# Fitting a nanobody to a RelE-family toxin

This site on a RelE-family toxin from Abiotrophia posed a problem of mixed chemistry. Its helices presented leucines among acidic, basic and polar side chains, beside a strand bearing aromatic rings. A binder had to cover the greasy surface without stranding polar groups away from water.

Target: MTYSYEFTQKAEEDLEVILDYLTKELKNQQAAKKFLDALHECLKNLLVFPESGERVRNPYLPALGIRRKIIGHYIIYYAPYPKERKLRIIRLGHGLQDQAHLFMDLKSH

Starting nanobody: QLQLVESGGGLVQAGGSMRLSCAASRNLKGMVVGWHRQAPGKQRELVAKILYSVIDYADSVKGRFTISRDNTKNTVYLQMNSLKVEDTAVYYCAASAFAFLTVYWGQGTQVTVSS

Co-folded model of the target and the binder:
């Protein structure tokens, strides 16, 4: 049985911020397209191998079982939910960002 | 269930302009929305697509066609300028959640470019 995925509202906002930075600040549509292609391939592979991402220790939300995958200069954070056969995409971050700050806002969810 | 309805097609002389509209039955935010076309005897091809600020065009239409969206009307547009006879096709609107799930299609609108 194949997994499906969904983005949290925060992850959707992260995606839009990343795309706006690449297209509007850097004026580089090609980089944005390459990022979307890489994200698409990453999600496709995660739907087949949902537990393939590196485990992330998160003192704020330890029960989530958050995992990560690197996509160029960005990191996708997700949690697999085997009973629902769903991947929840939690956040998208830049590789230089403080990981703890990304997870502090998840408590509102 | 998402419904898409195209409008704006018709007959136009080469060199002319035409604007297609795709009205959606609900909000398209977070979806990839695109225009495809199918000329007689040819396979359907992507013309343009938009996701947030990211826009992609087929090489054959770059500089002549512009895709845009109006979030307040749940509508996506295709402005077609400097039309050529080879642009003659049925134009379809399509929408999908981030490019690889269920694709919703409109019924298509005919664009005919005469010389």
């Amino acid at each position: 049985m194949t997994y499906s995925y969904e983005f949290t509202q925060k992850a959707e906002e992260d995606l839009e911020v990343i795309l706006d930075y690449l297209t509007k600040e850097l004026k580089n549509q090609q980089a944005a397209k390459k990022f979307l292609d890489a994200l698409h391939e990453c999600l496709k592979n995660l739907l087949v191998f949902p537990e393939s991402g590196e485990r992330v220790r998160n003192p704020y939300l330890p029960a989530l079982g958050i995992r990560r995958k690197i996509i160029g200069h960005y990191i996708i954070y997700y949690a697999p939910y085997p009973k629902e056969r769903k991947l929840r995409i939690i956040r998208l971050g830049h590789g230089l960002q403080d990981q703890a700050h990304l997870f502090m806002d998840l408590k509102s969810h | 269930q998402l419904q898409l309805v195209e409008s704006g097609g018709g007959l136009v002389q080469a060199g002319g302009s035409m604007r297609l509209s795709c009205a959606a039955s609900r909000n398209l935010k977070g979806m990839v929305v695109g225009w495809h076309r199918q000329a007689p005897g040819k396979q359907r091809e992507l013309v343009a697509k938009i996701l947030y600020s990211v826009i992609d065009y087929a090489d054959s239409v770059k500089g002549r066609f512009t895709i845009s969206r109006d979030n307040t009307k749940n509508t996506v547009y295709l402005q077609m300028n400097s039309l050529k006879v080879e642009d003659t096709a049925v134009y379809y609107c399509a929408a999908s959640a981030f490019a690889f799930l269920t694709v919703y299609w409109g019924q298509g609108t005919q664009v005919t470019v005469s010389s």

All structures and binding outcomes here were computed rather than measured. Residues were numbered sequentially along each chain, not by an antibody scheme. Each trial made substitutions in the best binder so far, called the reference.

## Trial 1: tyrosine 52 to aspartate

Predicted binding by the tyrosine 52 to aspartate variant trailed far behind the reference. In the binder's CDR2 loop, Tyr52 had rested against target Leu15, Glu16 and Leu19. The variant could not be placed reliably, perhaps because it removed a ring from the leucines and brought negative charge near the glutamate.

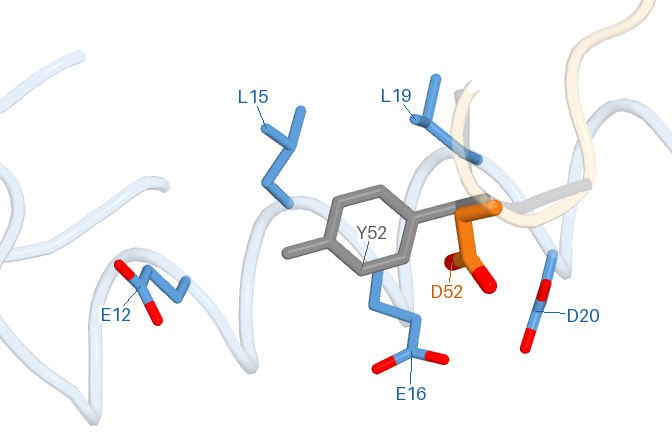
Tyrosine 52 (gray) to aspartate (orange), overlaid on the earlier pose, with target Leu15, Glu16 and Leu19 (blue). In every panel, a dashed line is a polar contact in that particular model; the discussion ignores those that don't recur across predictions.

## Trial 2: alanine 99 to phenylalanine

The alanine 99 to phenylalanine variant was expected to bind more tightly and became the reference. In CDR3, alanine had only grazed target His40, whereas the ring packed against it, probably supplying missing reach.

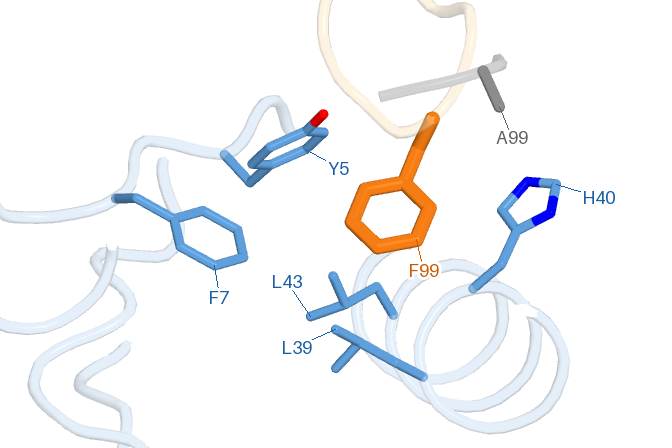
Alanine 99 to phenylalanine, with target Tyr5, His40 and Leu43.

## Trial 3: valine 54 to leucine, phenylalanine 98 to aspartate

Changing valine 54 to leucine and phenylalanine 98 to aspartate weakened predicted binding. Leu54 added target Ala32 and Lys33 to its neighbours, but Asp98 gave up the ring's packing on target Leu36, Leu39 and Leu43. Binder Lys29 also lost its salt bridge to target Glu16. Uncovering the leucines plausibly outweighed any gain, though neither substitution was tested alone.

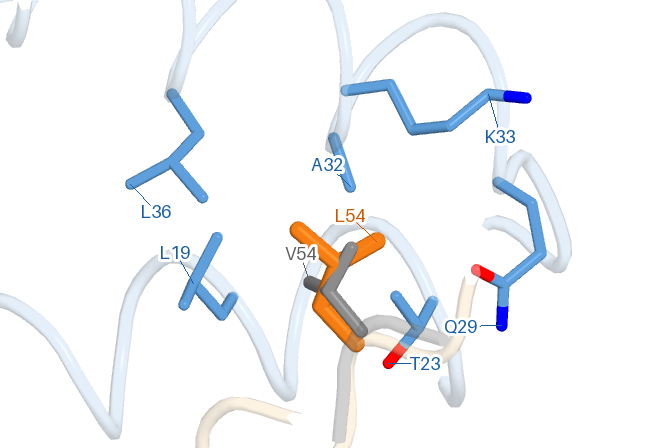
Valine 54 to leucine, with target Leu19, Ala32, Lys33 and Leu36.

## Trial 4: alanine 97 to tryptophan

Alanine 97 to tryptophan yielded a looser binder in the model. Alanine had brushed target Tyr5, while tryptophan found no lasting partner. Its bulk may have displaced CDR3, since binder Phe98 lost its backbone hydrogen bond to target Tyr5 and binder Phe99 left target His40.

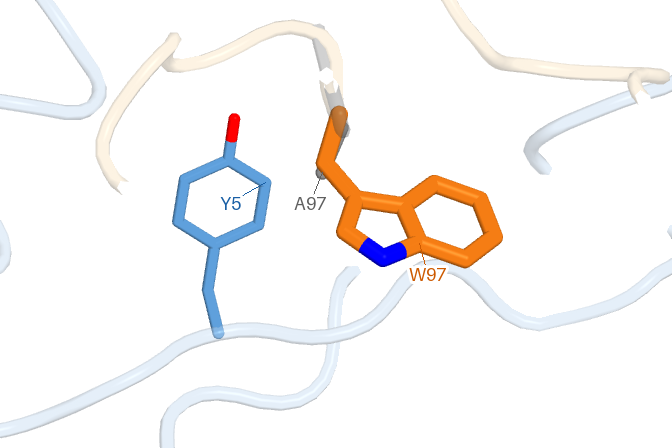
Alanine 97 to tryptophan, with target Tyr5.

## Trial 5: tyrosine 52 to phenylalanine, phenylalanine 99 to leucine

With tyrosine 52 to phenylalanine and phenylalanine 99 to leucine, computed binding resembled that of the reference, which was retained. Phe52 kept all of tyrosine's packing partners, suggesting that the hydroxyl was dispensable. Leu99 lost target His40 and only skimmed target Tyr5, so the contacts did not fully explain the tie.

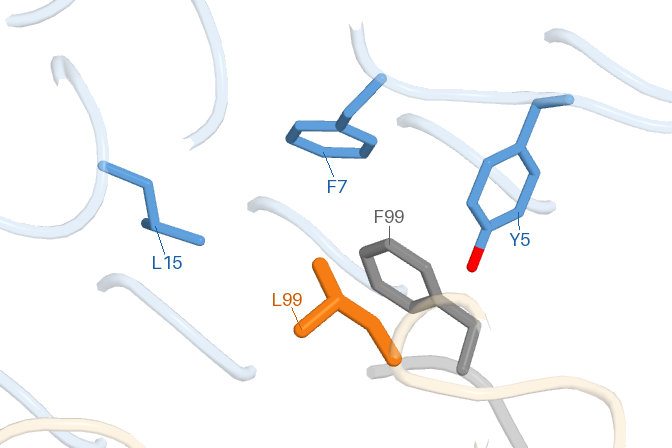
Phenylalanine 99 to leucine, with the old binder overlaid on the new pose beside target Tyr5, Phe7 and Leu15.

## Trial 6: aspartate 56 to valine, phenylalanine 98 to isoleucine

The variant combining aspartate 56 to valine and phenylalanine 98 to isoleucine was expected to bind more weakly. Val56 still touched target Lys33 but, being uncharged, forfeited the salt bridge. Ile98 met target Phe7 instead of Leu36, Leu39 and Leu43. Either loss could have been responsible.

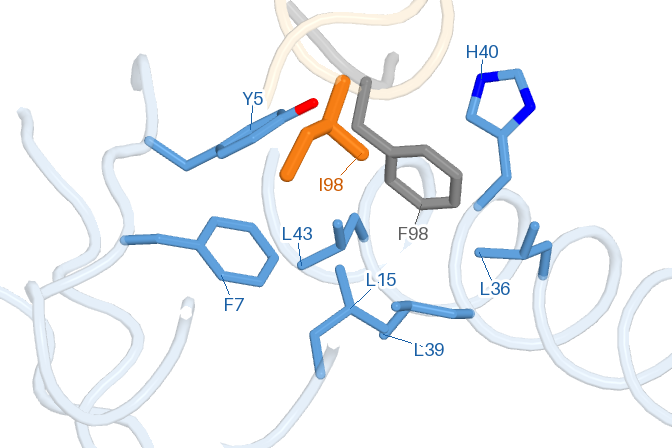
Phenylalanine 98 to isoleucine, with target Phe7, Leu36, Leu39 and Leu43.

## Trial 7: leucine 51 to tryptophan, phenylalanine 99 to glutamine

Leucine 51 to tryptophan with phenylalanine 99 to glutamine greatly weakened predicted binding. The original residues had contacted target Leu36 and His40, respectively, but the variant had no trustworthy pose. Crowding by tryptophan and poorer packing by polar glutamine were both possible causes.

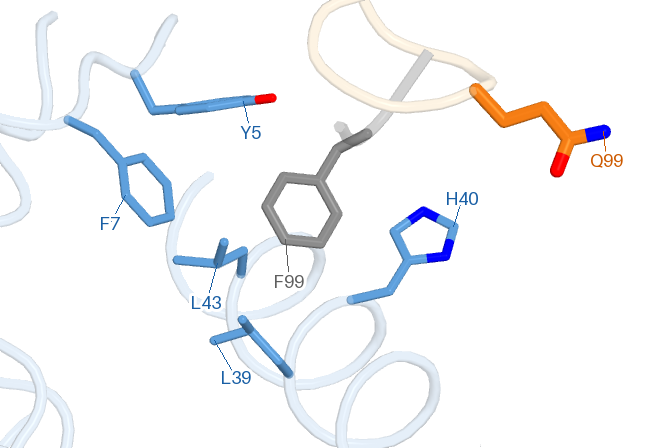
Phenylalanine 99 to glutamine, overlaid on the earlier pose, with target Tyr5, His40 and Leu43.

## Trial 8: leucine 28 to isoleucine, leucine 51 to tyrosine

Leucine 28 to isoleucine and leucine 51 to tyrosine yielded a tighter predicted binder, and both were carried forward. Position 28, in CDR1, made no stable target contact in either form. Tyr51 kept target Leu36 and also reached Leu15 and Leu19, although binder Phe100 lost target His40. Broader leucine coverage was a likely benefit, but the pairing left that unproven.

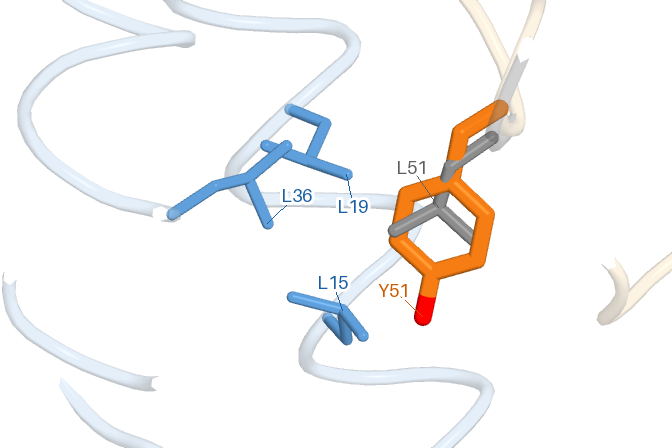
Leucine 51 to tyrosine, with target Leu15, Leu19 and Leu36.

## Trial 9: phenylalanine 98 to valine, phenylalanine 99 to isoleucine

After phenylalanine 98 to valine and phenylalanine 99 to isoleucine, modelled binding fell far short of the reference. Together, the rings had engaged target Tyr5, Leu36, Leu39, His40 and Leu43. Val98 held no steady contact and Ile99 met only target Lys44, suggesting that hydrophobicity without suitable shape and reach was insufficient.

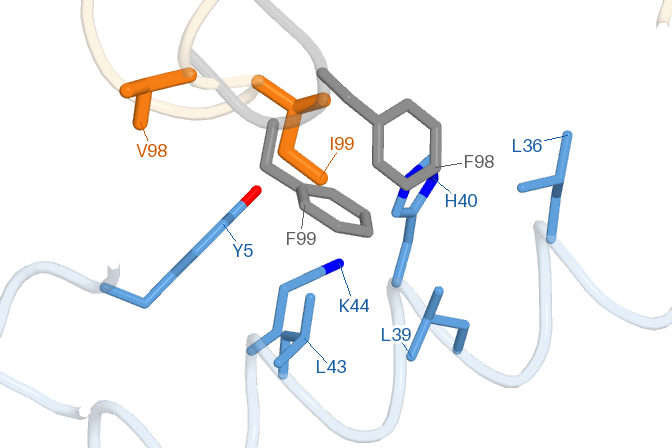
Phenylalanine 98 to valine and phenylalanine 99 to isoleucine, with target Tyr5, Leu39, His40 and Lys44.

## Trial 10: tyrosine 52 to tryptophan

The tyrosine 52 to tryptophan variant was expected to bind less tightly. Trp52 retained target Glu16 and Leu19 but lost Leu15, and the salt bridge from binder Lys29 to target Glu16 disappeared. The larger ring apparently fitted less well.

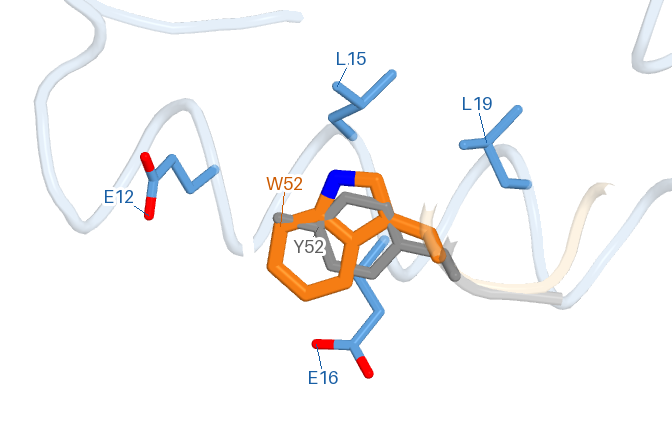
Tyrosine 52 to tryptophan, with target Leu15, Glu16 and Leu19.

## Trial 11: serine 53 to glutamate, isoleucine 55 to leucine

Serine 53 to glutamate with isoleucine 55 to leucine sharply reduced computed binding. Ser53 had hydrogen-bonded to target Asp20, Thr23 and the Leu19 backbone, while the backbone of binder Ile55 bonded to target Gln29 and Lys33. No dependable pose emerged. A longer, negative side chain beside the target's aspartate was a plausible cause, though not an isolated one.

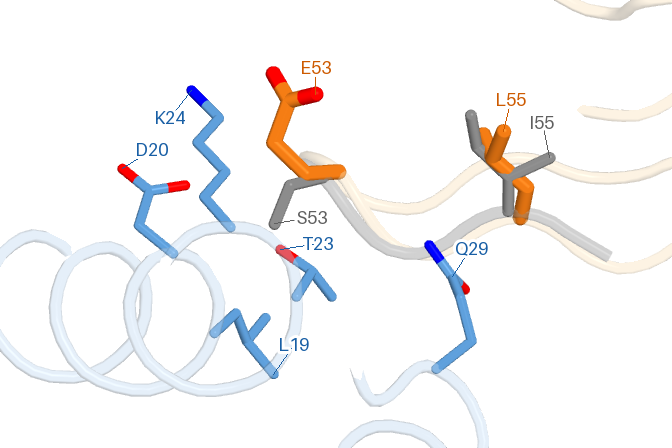
Serine 53 to glutamate and isoleucine 55 to leucine, with target Asp20, Thr23 and Gln29.

## Trial 12: alanine 97 to aspartate

Alanine 97 to aspartate produced a tighter binder in the prediction and was kept. Where alanine had lacked a steady partner, aspartate hydrogen-bonded to target Tyr5, which probably accounted for the gain. Nearby, binder Phe98 exchanged target Leu36 for Leu43.

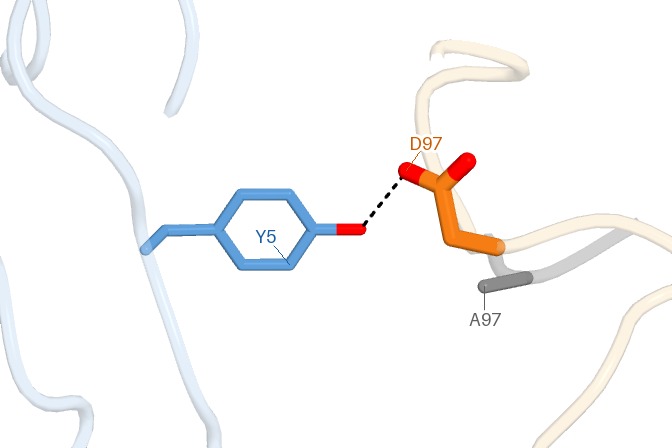
Alanine 97 to aspartate, with target Tyr5.

## Trial 13: tyrosine 52 to histidine, phenylalanine 98 to leucine

With tyrosine 52 to histidine and phenylalanine 98 to leucine, predicted binding lagged far behind the reference. His52 gained a hydrogen bond to target Glu12 but stopped packing against Glu16. Leu98 kept its backbone bond to target Tyr5 while losing Leu39, His40 and Leu43. The new bond seemingly could not repay the lost packing.

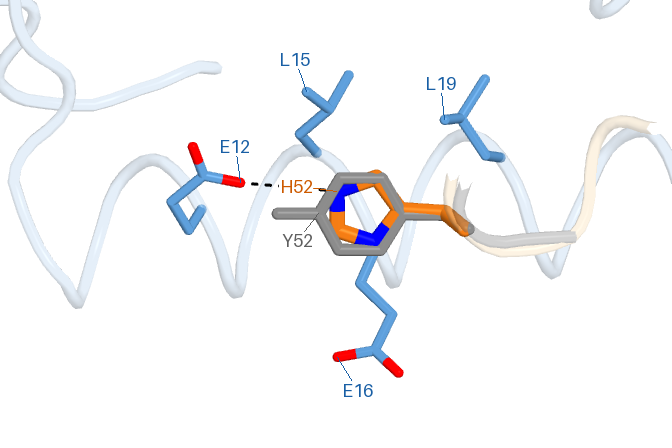
Tyrosine 52 to histidine, with target Glu12, Leu15, Glu16 and Leu19.

## Trial 14: aspartate 97 to glycine, phenylalanine 99 to leucine

The variant carrying aspartate 97 to glycine and phenylalanine 99 to leucine was expected to bind more tightly and became the reference. Gly97 surrendered the hydrogen bond to target Tyr5, but Leu99 made one through its backbone, keeping the ring's partners except target Lys44. Binder Phe98 gained target Phe7 and Leu36, and binder Leu101 reached target Tyr5. The loop may have settled more closely as a whole.

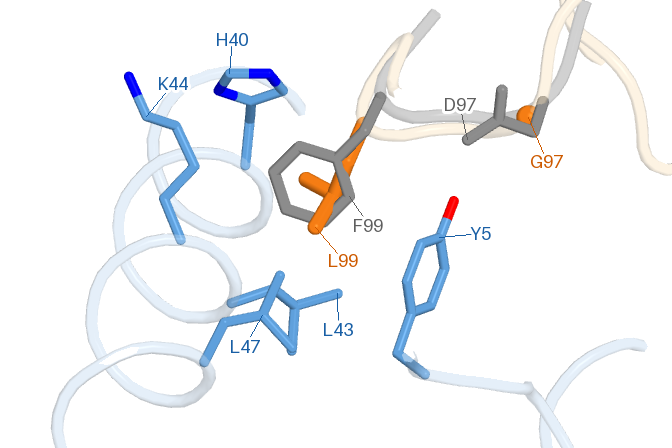
Aspartate 97 to glycine and phenylalanine 99 to leucine, with target Tyr5, His40, Leu43 and Leu47.

## Trial 15: serine 53 to leucine

Serine 53 to leucine severely weakened modelled binding. Leucine touched target Lys24 and preserved the backbone bond to target Gln29, but the hydrogen bonds to target Leu19, Asp20 and Thr23 vanished. This polar spot appeared to need serine's small, hydroxyl-bearing side chain.

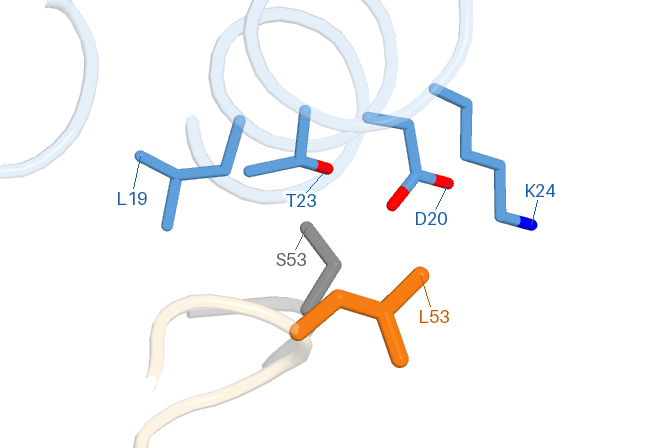
Serine 53 to leucine, with target Leu19, Asp20, Thr23 and Lys24.

## Trial 16: glycine 30 to serine, valine 32 to isoleucine, glycine 97 to aspartate

Glycine 30 to serine, valine 32 to isoleucine and glycine 97 to aspartate together yielded a tighter predicted binder, and all were kept. In CDR1, Ser30 scarcely reached target Glu12, and position 32 still lacked a steady target contact. Asp97 both packed against and hydrogen-bonded to target Tyr5, which glycine had merely grazed. That was the clearest change, though the other substitutions may have contributed.

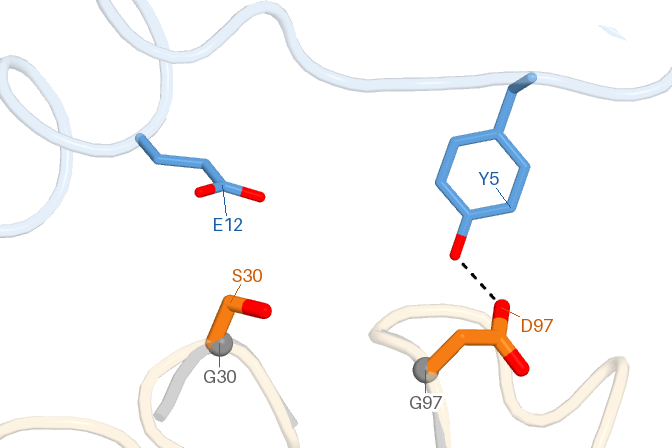
Glycine 97 to aspartate and glycine 30 to serine, with target Tyr5 and Glu12.

## Trial 17: isoleucine 55 to threonine

Computed binding by the isoleucine 55 to threonine variant resembled that of the reference, so isoleucine stayed. Both residues bonded to target Gln29 and Lys33 through the binder's backbone, which probably explained the tolerance.

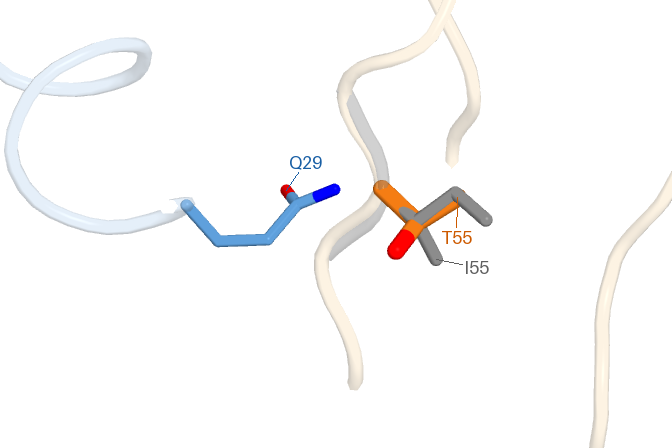
Isoleucine 55 to threonine, with target Gln29.

## The resulting design

The best design came from trial 16, with a confidently modelled interface and predicted binding far better than at the start. It carried leucine 28 to isoleucine, glycine 30 to serine, valine 32 to isoleucine, leucine 51 to tyrosine, alanine 97 to aspartate and alanine 99 to leucine.

Final nanobody: QLQLVESGGGLVQAGGSMRLSCAASRNIKSMIVGWHRQAPGKQRELVAKIYYSVIDYADSVKGRFTISRDNTKNTVYLQMNSLKVEDTAVYYCAASDFLFLTVYWGQGTQVTVSS

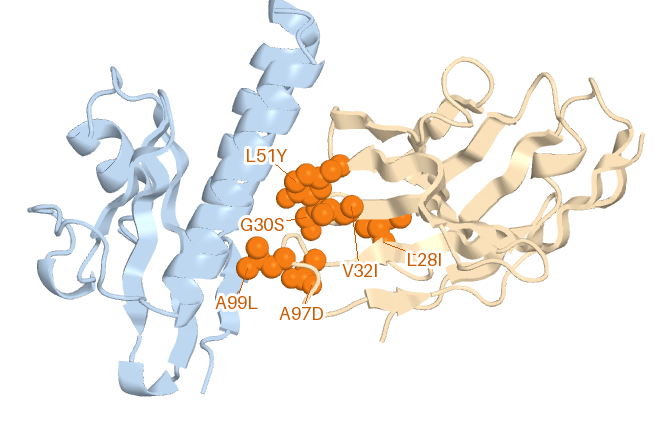
The final complex, with the target pale blue, the binder pale orange and side chains that differ from the start as orange spheres.

## What this target wanted from a binder

In CDR2, the predictions favored six-membered aromatic rings at 51 and 52 over target Leu15, Leu19 and Leu36, and serine at 53 beside target Asp20 and Thr23. Binder Val54 added packing, while position 55 worked through its backbone. Binder Lys29 and Asp56 supplied salt bridges to target Glu16 and Lys33, respectively.

In CDR3, they favored phenylalanine at 98 against target Phe7, Leu36, Leu39 and Leu43, and leucine or phenylalanine at 99 near target His40. Aspartate at 97 suited target Tyr5, although glycine also served alongside binder Leu99.

The predictions argued against aspartate at 52, tryptophan at 52 or 97, and long side chains at 53. Every variant lacking binder Phe98 also fared worse, though each carried a second substitution. Overall, they favored covering the target's leucines with side chains of fitting shape while preserving the neighbouring hydrogen bonds.